# Substitutions in an antibody Fv against a DUF1279 domain-containing protein

The target is a DUF1279 domain-containing protein from Actinomycetota.

Target sequence: MKTPVKPRPNILWRMFVLGGVGSMVAVSVDDNAWEALDEATGGAVDRDTVRATTVGLFGLHLVESLIVWRSARKAGLDRPGKWARAALLWGFPVMRRVRKARRMELAA

Starting Fv, numbered sequentially along each chain: VH: QVQLQESGPGLVKPSETLSLTCTVSGGSIDNEDYLWTWIRQSPGKGLEWIGHIESSGYTNYNPSLKSRLTISIDTSKTQFSLKLSSVTAADTAIYYCVRVDASTRERIWGQGTMVTVSS VL: DIQMTQSPSSLSASVGDRVTITCQASQDVDTNLNWYQQKPGKAPKLLIYDASTLQTGVPSRFSGSGSGTDFTFTISSLQPEDIATYFCQHVGASSKAFGGGTKVEIK

Predicted starting complex, target first:
Amino acid sequence: MKTPVKPRPNILWRMFVLGGVGSMVAVSVDDNAWEALDEATGGAVDRDTVRATTVGLFGLHLVESLIVWRSARKAGLDRPGKWARAALLWGFPVMRRVRKARRMELAA
Amino acid sequence: QVQLQESGPGLVKPSETLSLTCTVSGGSIDNEDYLWTWIRQSPGKGLEWIGHIESSGYTNYNPSLKSRLTISIDTSKTQFSLKLSSVTAADTAIYYCVRVDASTRERIWGQGTMVTVSS
Amino acid sequence: DIQMTQSPSSLSASVGDRVTITCQASQDVDTNLNWYQQKPGKAPKLLIYDASTLQTGVPSRFSGSGSGTDFTFTISSLQPEDIATYFCQHVGASSKAFGGGTKVEIK
């Protein structure tokens, strides 16, 4: 079965995001996770830096989600909200994919 | 140089199926940026987009024709085709196949073939 | 579902005249509109996409403008080789409707 361009990135990217963001959030909010990281790195990592980076990452995903939503609506793509949610979850690859979908649909 | 050529019967009886094939020569058919497109033009009237198929096999059809329409692609023969069932006189037109490059907007048109629906 | 109303259906003008053709969409189509030129016995040629962007190799005397529902195509100085029928086309994910065409002739 052949399908159109979809918002969701490949499984490897999705696993990377879940593991990476999950770890950053755990370190940011769970003292046990932080202590494990602090101990494993010999104090090389600053917790406030991890927290700031995590907040920045969520902010970036929100901005990307809004850009993707607007791009999908402008092109008349089906379900712009689905595109926006994918960008919120998975970030940059969804922007590349919405540009591809838009280009294909508006070229004819 | 890439060329597209339409082939099929020029005369089709009402209620039968119109079947056309577009043969692509001088280039590959499996590029992901290409839209393999059918457009028709009634004598003395404007243009009508029929539909297209991507190299992946994904199709997009004109809603007014969708119930009667099948577009397919055969990468091994470098061809794509059109079947339109239950034709009437309203389906009489010049039929064009077109390769649309979605990245550049470049279009390569076939020569066009006249199809008349008549008893 | 989107219908394109193109006017006029035909016009005659002298070489050097400014020619204006309009298209009106039945719904807001943003800037998702193309303009084509078709000379007798030939397939259409894309001139303008995205309402106002000239396709590569198209002379600068051709231009387009508009957004939403009202669109204008202009030939700034009509040339003898511009005798053709001109079409607008809405392009969207589920609709690719053409206007009825405007035949341009030289007086």

Every structure and binding outcome here comes from prediction, and nothing has been measured.

## Mutant 1: heavy-chain S56A and Y58H

Heavy-chain Ser56 grazes target Lys2, and its neighbour Tyr58 rests against target Thr3 and Pro4. Changing them to alanine and histidine is predicted to be harmless but brings no gain, so the starting design remains the reference. Ala56 has no stable contact, while His58 keeps only Pro4. A smaller ring apparently suffices in this setting.

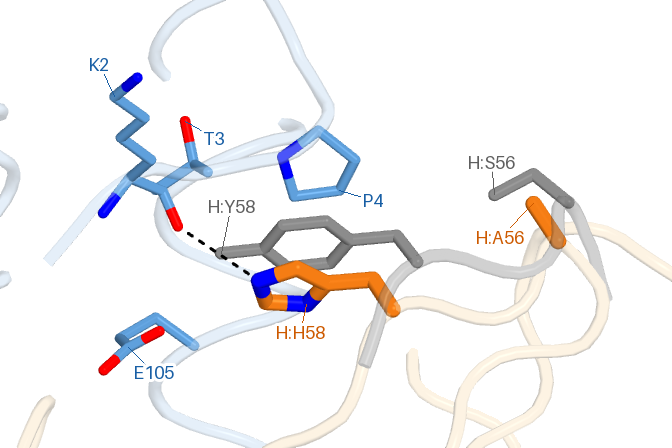
Heavy-chain Y58H and S56A near target Lys2, Thr3, Pro4 and Glu105, with old side chains gray, new ones orange and target residues blue. In every panel, a dashed line is a polar contact in that particular model; the discussion ignores those that don't recur across predictions.

## Mutant 2: heavy-chain D33N, L35V and A102L; light-chain K96F

Heavy-chain Asp33 forms a salt bridge with target Arg103. Heavy-chain Leu35 and Ala102 meet target Met104, and both Leu35 and light-chain Lys96 touch target Ala108. Predicted binding is weaker with the four substitutions, and the reference stays. The mutant cannot be placed reliably on the target. Losing a charge pair or reshaping the surface around Met104 could be responsible.

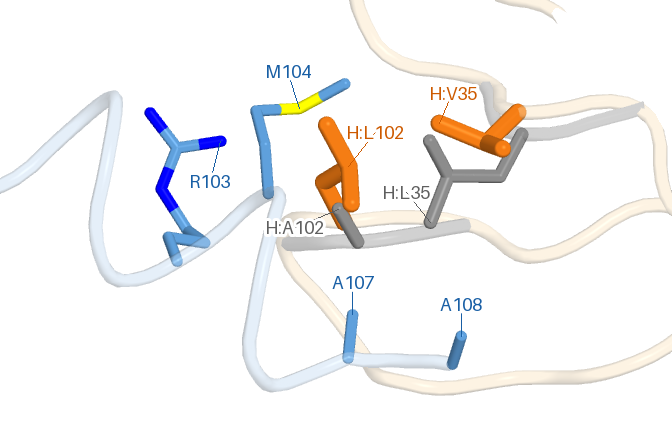
Heavy-chain A102L and L35V laid onto the reference pose, near target Arg103, Met104, Ala107 and Ala108.

## Mutant 3: heavy-chain D33W and S103E; light-chain S94D

Target Arg103 pairs with heavy-chain Asp33 and is just reached by heavy-chain Ser103, while light-chain Ser94 has no regular partner. Together the substitutions are predicted to boost binding, and this mutant becomes the reference.

Trp33 gives up the salt bridge to lie against target Lys100 and Arg103, whose long side chains offer a broad ring something to rest on. Glu103 makes a backbone hydrogen bond with Arg103, and Asp94 still has no partner. The heavy-chain changes are the likelier contributors, though neither is isolated.

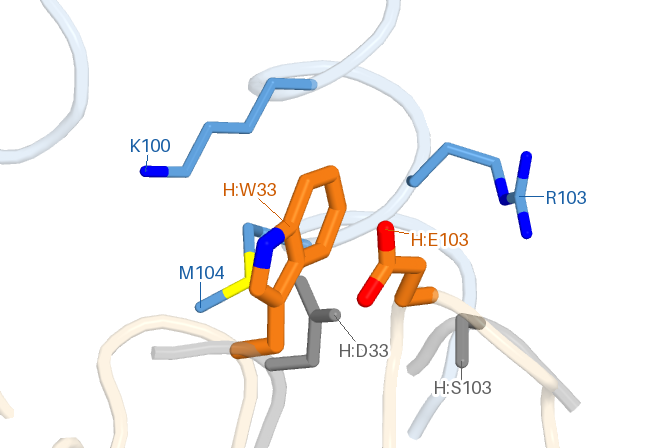
Heavy-chain D33W and S103E beside target Lys100, Arg103 and Met104.

## Mutant 4: heavy-chain H52W and R105D

Heavy-chain His52 brushes target Ala108. Heavy-chain Arg105 leans on target Arg103, close to the positive charges of that residue and target Arg102. The pair of substitutions is predicted to be harmful and is dropped. No dependable pose emerges. Aspartate should relieve the repulsion, so perhaps tryptophan is too bulky at position 52, or Arg105 contributes more than its charge suggests.

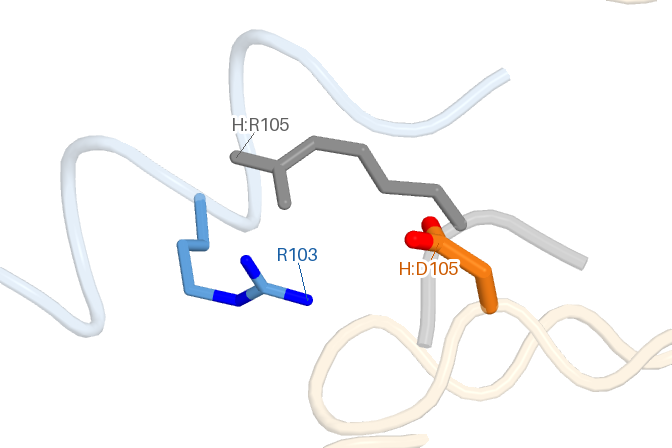
Heavy-chain R105D beside target Arg103.

## Mutant 5: heavy-chain S56N and N60S; light-chain N32G

Heavy-chain Ser56 has no lasting contact in the reference, and heavy-chain Asn60 skims target Glu105. Light-chain Asn32 hydrogen-bonds to the backbone of target Lys74 and sits against target Leu106. These substitutions are predicted to diminish binding and are not kept.

Asn56 just reaches target Pro4, while Ser60 and Gly32 hold nothing consistently. Light-chain Gln89 also loses its hydrogen bond to target Ala108. Removing the Asn32 side chain, with its polar and packing roles, is the most plausible cost.

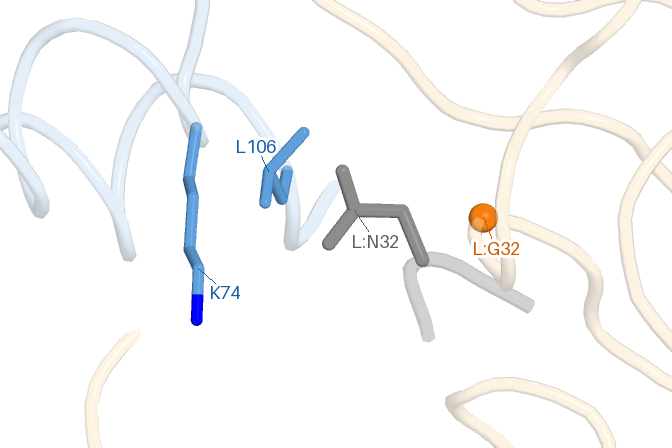
Light-chain N32G beside target Lys74 and Leu106.

## Mutant 6: heavy-chain N60A; light-chain D30T and V91L

Heavy-chain Asn60 and light-chain Asp30 make glancing contacts with target Glu105 and Lys74, respectively, and light-chain Val91 meets target Leu106. Predicted binding is essentially unchanged, so the reference stands.

Ala60 loses touch, and Thr30 stays marginal. Leu91 extends its packing to target Ala107 and Ala108, but the bond from light-chain Gln89 to Ala108 disappears. The gain and loss may cancel.

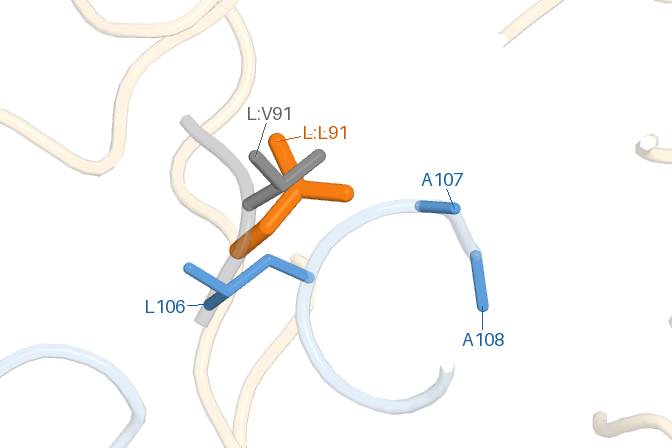
Light-chain V91L near target Leu106, Ala107 and Ala108.

## Mutant 7: heavy-chain W33S; light-chain Q89Y

Heavy-chain Trp33 covers target Lys100 and Arg103, and light-chain Gln89 hydrogen-bonds to the backbone of target Ala108. With serine and tyrosine in their places, predicted binding is much weaker, and the mutant is discarded. Its placement is too uncertain to read. Serine cannot supply tryptophan's packing surface, a likely cost, although this mutant alone cannot clear Q89Y.

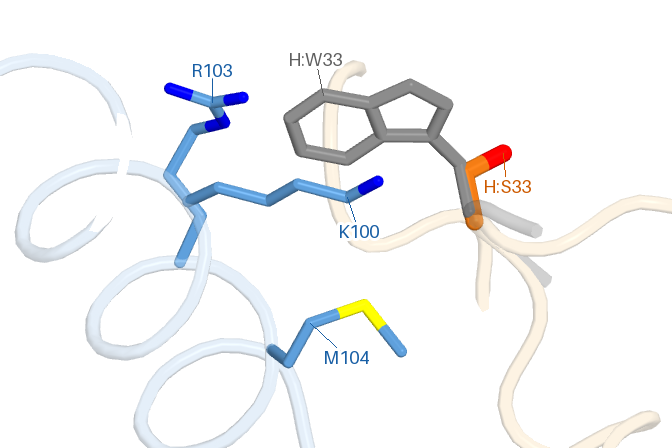
Heavy-chain W33S near target Lys100, Arg103 and Met104.

## Mutant 8: heavy-chain E103K and R105N; light-chain D30N and V91F

Heavy-chain Glu103 and Arg105 both engage target Arg103, through a backbone hydrogen bond and packing, respectively. Light-chain Asp30 grazes target Lys74, and light-chain Val91 touches target Leu106. The combination is predicted to be harmful, leaving the reference in place.

Lys103 keeps the backbone bond and Phe91 keeps Leu106, but Asn105 only brushes target Ala107 and Asn30 disengages. Light-chain Gln89 and Lys96 lose their bonds to the target backbone at Ala108 and Glu105. Those losses may matter, as may the removal of acidic groups facing a basic surface.

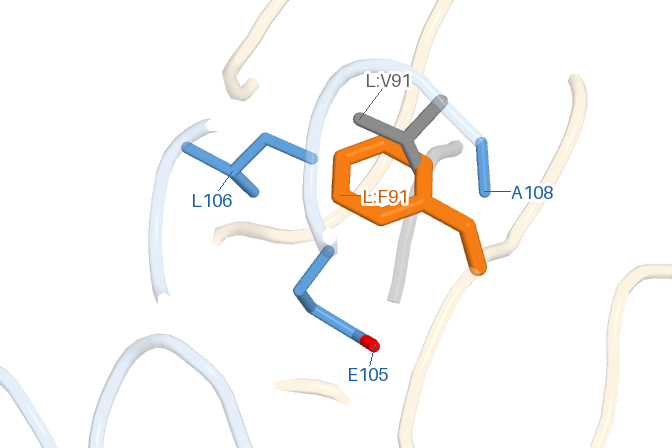
Light-chain V91F near target Glu105, Leu106 and Ala108.

## Mutant 9: heavy-chain E103Y; light-chain Q89Y

Heavy-chain Glu103 has its backbone bond with target Arg103, and light-chain Gln89 bonds to the backbone of target Ala108. Tyrosine at both positions is predicted to be helpful, and the mutant becomes the reference.

Both bonds persist, although light-chain Lys96 loses its bond to target Glu105. Tyr89 and light-chain Val91 now also pack against Ala108, so a snugger fit around the last target residue may explain the gain. Since Q89Y is accommodated here, W33S looks the likelier problem in mutant 7.

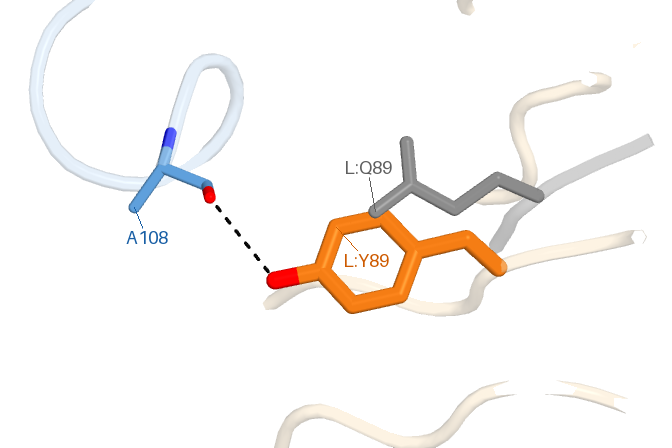
Light-chain Q89Y beside target Ala108.

## Mutant 10: heavy-chain E54D, Y58D and A102L

Heavy-chain Glu54 and Ala102 contact target Met104, and Ala102 also has a backbone bond with target Arg103. Heavy-chain Tyr58 bonds to the backbone of target Lys2 and lies along Thr3 and Pro4. The substitutions are predicted to diminish binding sharply and are dropped.

No trustworthy arrangement is found. Aspartate lacks the ring of Tyr58, and leucine may crowd Met104. A102L also appears in mutant 2, which fits the crowding idea without proving it.

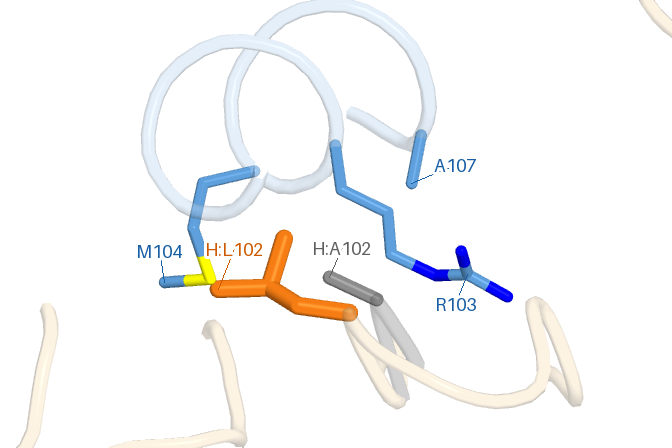
Heavy-chain A102L laid onto the reference pose, near target Arg103, Met104 and Ala107.

## Mutant 11: heavy-chain W33N and V100M

Heavy-chain Trp33 rests on target Lys100 and Arg103, and heavy-chain Val100 on target Ala107. Predicted binding is far weaker after the exchange, so the reference holds. New contacts cannot be assigned with confidence. As in mutant 7, a small polar residue seems a poor replacement for the ring, though the longer methionine could also fit badly.

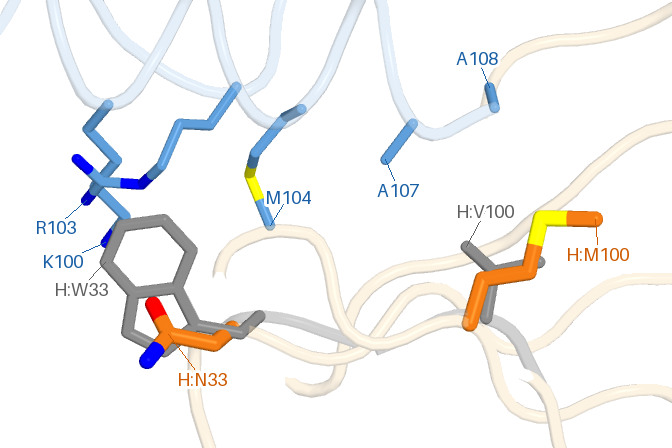
Heavy-chain W33N and V100M near target Lys100, Arg103, Met104, Ala107 and Ala108.

## Mutant 12: heavy-chain Y58H; light-chain N32Q

Heavy-chain Tyr58 holds the target from Lys2 to Pro4. Light-chain Asn32 hydrogen-bonds to target Lys74, including its backbone, and touches target Leu106. This pair is predicted to be very harmful and is set aside.

The complex has no convincing pose. Y58H is tolerated in mutant 1, which points toward glutamine's extra length misplacing the amide. However, the background differs, and Tyr58 now has a hydrogen bond to lose.

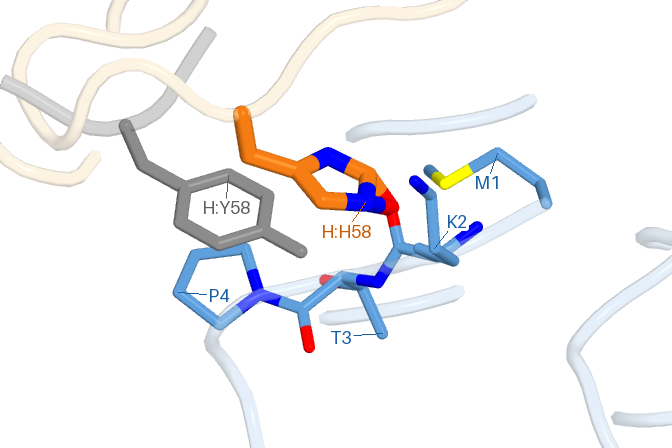
Heavy-chain Y58H beside target Met1, Lys2, Thr3 and Pro4.

## Mutant 13: heavy-chain Y58V and R107F

Heavy-chain Tyr58 contacts target Lys2, Thr3 and Pro4, while heavy-chain Arg107 hydrogen-bonds to the backbone of target Ala107. Predicted binding is much weaker, and neither substitution is kept. With no reliable structure, only chemistry suggests a reason: valine lacks tyrosine's reach, and neither new side chain can donate a hydrogen bond.

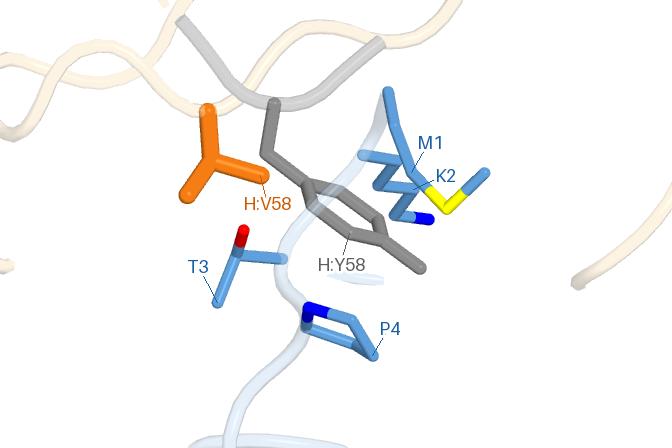
Heavy-chain Y58V beside target Met1, Lys2, Thr3 and Pro4.

## Mutant 14: heavy-chain L35P; light-chain Y89L

Heavy-chain Leu35 touches target Met104 and Ala108, and light-chain Tyr89 both packs against Ala108 and bonds to its backbone. Replacing them is predicted to diminish binding greatly, so the reference stays. The binding geometry is unresolved. Proline may distort the strand at position 35, and leucine at position 89 cannot reproduce tyrosine's hydrogen bond.

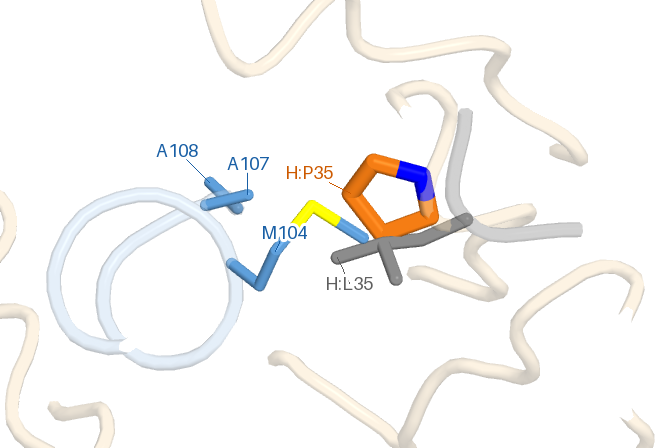
Heavy-chain L35P near target Met104, Ala107 and Ala108.

## Mutant 15: heavy-chain V100Y and R105P

Heavy-chain Val100 meets target Ala107, and heavy-chain Arg105 lies near the like charge of target Arg103. The substitutions are predicted to be severely harmful and are rejected. Again no pose is credible. Tyrosine may overfill the space beside Ala107, as methionine might in mutant 11, and proline could bend the loop.

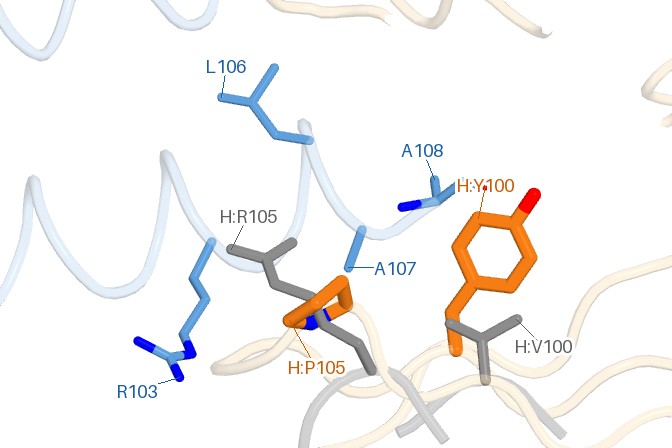
Heavy-chain R105P and V100Y laid onto the reference pose, near target Arg103, Leu106, Ala107 and Ala108.

## Mutant 16: heavy-chain E32F, T59N and Y103E; light-chain G92L

In the heavy chain, Glu32 forms a salt bridge with target Lys100, Thr59 has no stable contact, and Tyr103 has a backbone bond with target Arg103. Light-chain Gly92 skims target Ala75, Glu105 and Leu106. Predicted binding is stronger, and all four substitutions enter the reference.

Phe32 packs against target Val5, Lys100 and Met104, and Leu92 against Ala75. Asn59 stays out of contact, and Glu103 retains the backbone bond. The added nonpolar packing may outweigh the lost salt bridge, some lost light-chain hydrogen bonds to target Lys74, and a new approach of heavy-chain Glu54 to the similarly charged target Glu105.

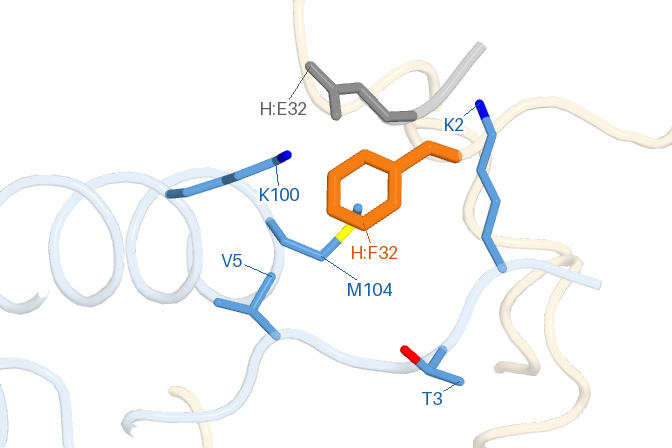
Heavy-chain E32F near target Lys2, Thr3, Val5, Lys100 and Met104.

## Mutant 17: heavy-chain F32E and E54T

Heavy-chain Phe32 lies against target Val5, Lys100 and Met104. Heavy-chain Glu54 touches Met104 and sits near target Glu105. The two substitutions are predicted to boost binding and are carried forward.

Glu32 restores the salt bridge with Lys100, while Thr54 only grazes Met104. Heavy-chain His52 gains a hydrogen bond to Glu105, and heavy-chain Tyr58 gains packing with target Lys2 and Thr3. Removing the negative charge at position 54 plausibly lets Glu105 settle against the antibody, though this cannot be separated from the restored salt bridge.

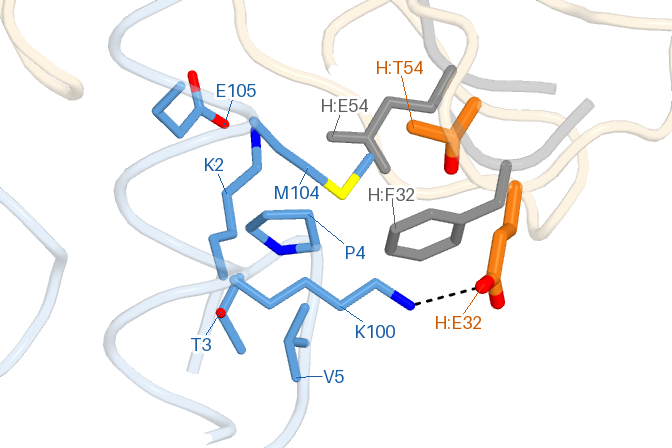
Heavy-chain F32E and E54T near target Lys2 to Val5, Lys100, Met104 and Glu105.

## The final design

Mutant 17 is the best design overall, with predicted binding far stronger than at the start and an interface modelled with moderate confidence. It carries heavy-chain D33W, E54T, T59N and S103E, and light-chain Q89Y, G92L and S94D.

Final sequence: VH: QVQLQESGPGLVKPSETLSLTCTVSGGSIDNEWYLWTWIRQSPGKGLEWIGHITSSGYNNYNPSLKSRLTISIDTSKTQFSLKLSSVTAADTAIYYCVRVDAETRERIWGQGTMVTVSS VL: DIQMTQSPSSLSASVGDRVTITCQASQDVDTNLNWYQQKPGKAPKLLIYDASTLQTGVPSRFSGSGSGTDFTFTISSLQPEDIATYFCYHVLADSKAFGGGTKVEIK

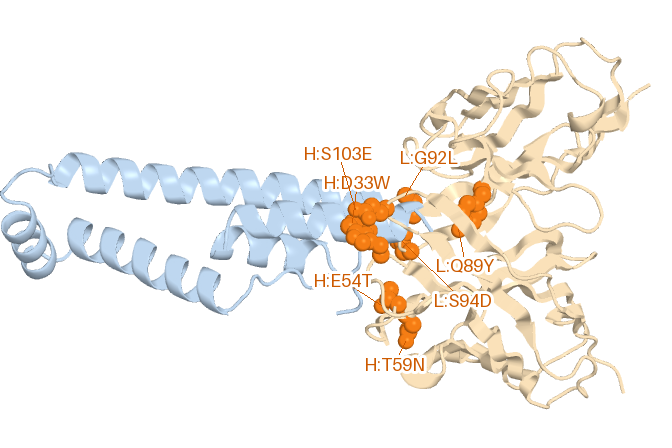
The whole final complex, with the target pale blue, the binder pale orange and side chains that differ from the start as orange spheres.

## What this target wants from a binder

The predictions favor a binder that encloses the target from Lys100 to Ala108, with support at Lys2 to Pro4 and Lys74 to Leu77. Every mutant combines substitutions, so preferences at single positions remain inferences.

On the heavy chain, they favor tryptophan at 33 against target Lys100, Arg103 and Met104, with glutamate at 32 pairing with Lys100. Nonpolar residues of the original size suit positions 35, 100 and 102. Target Glu105 appears best served by hydrogen bonds from heavy-chain His52, Tyr58 and Asn60, a neutral residue at heavy-chain 54, and a salt bridge from light-chain Lys96. Tyr58 also holds the target's N-terminal stretch.

The target backbone at Ala107 and Ala108 is matched by donors, heavy-chain Arg107 and light-chain Tyr89. Light-chain Asn32 and an aliphatic residue at light-chain 91 cover target Leu106, while light-chain Asp30 and Leu92 meet target Lys74 and Ala75.

The predictions disfavor combinations with small neutral residues at heavy-chain 33, extra bulk at heavy-chain 52, 100 or 102, or proline at heavy-chain 35 or 105. The same holds for those replacing light-chain Asn32, heavy-chain Arg107 or the ring at heavy-chain 58. A nearby like charge is not sufficient reason to remove a residue: every mutant that replaces heavy-chain Arg105 has weaker predicted binding.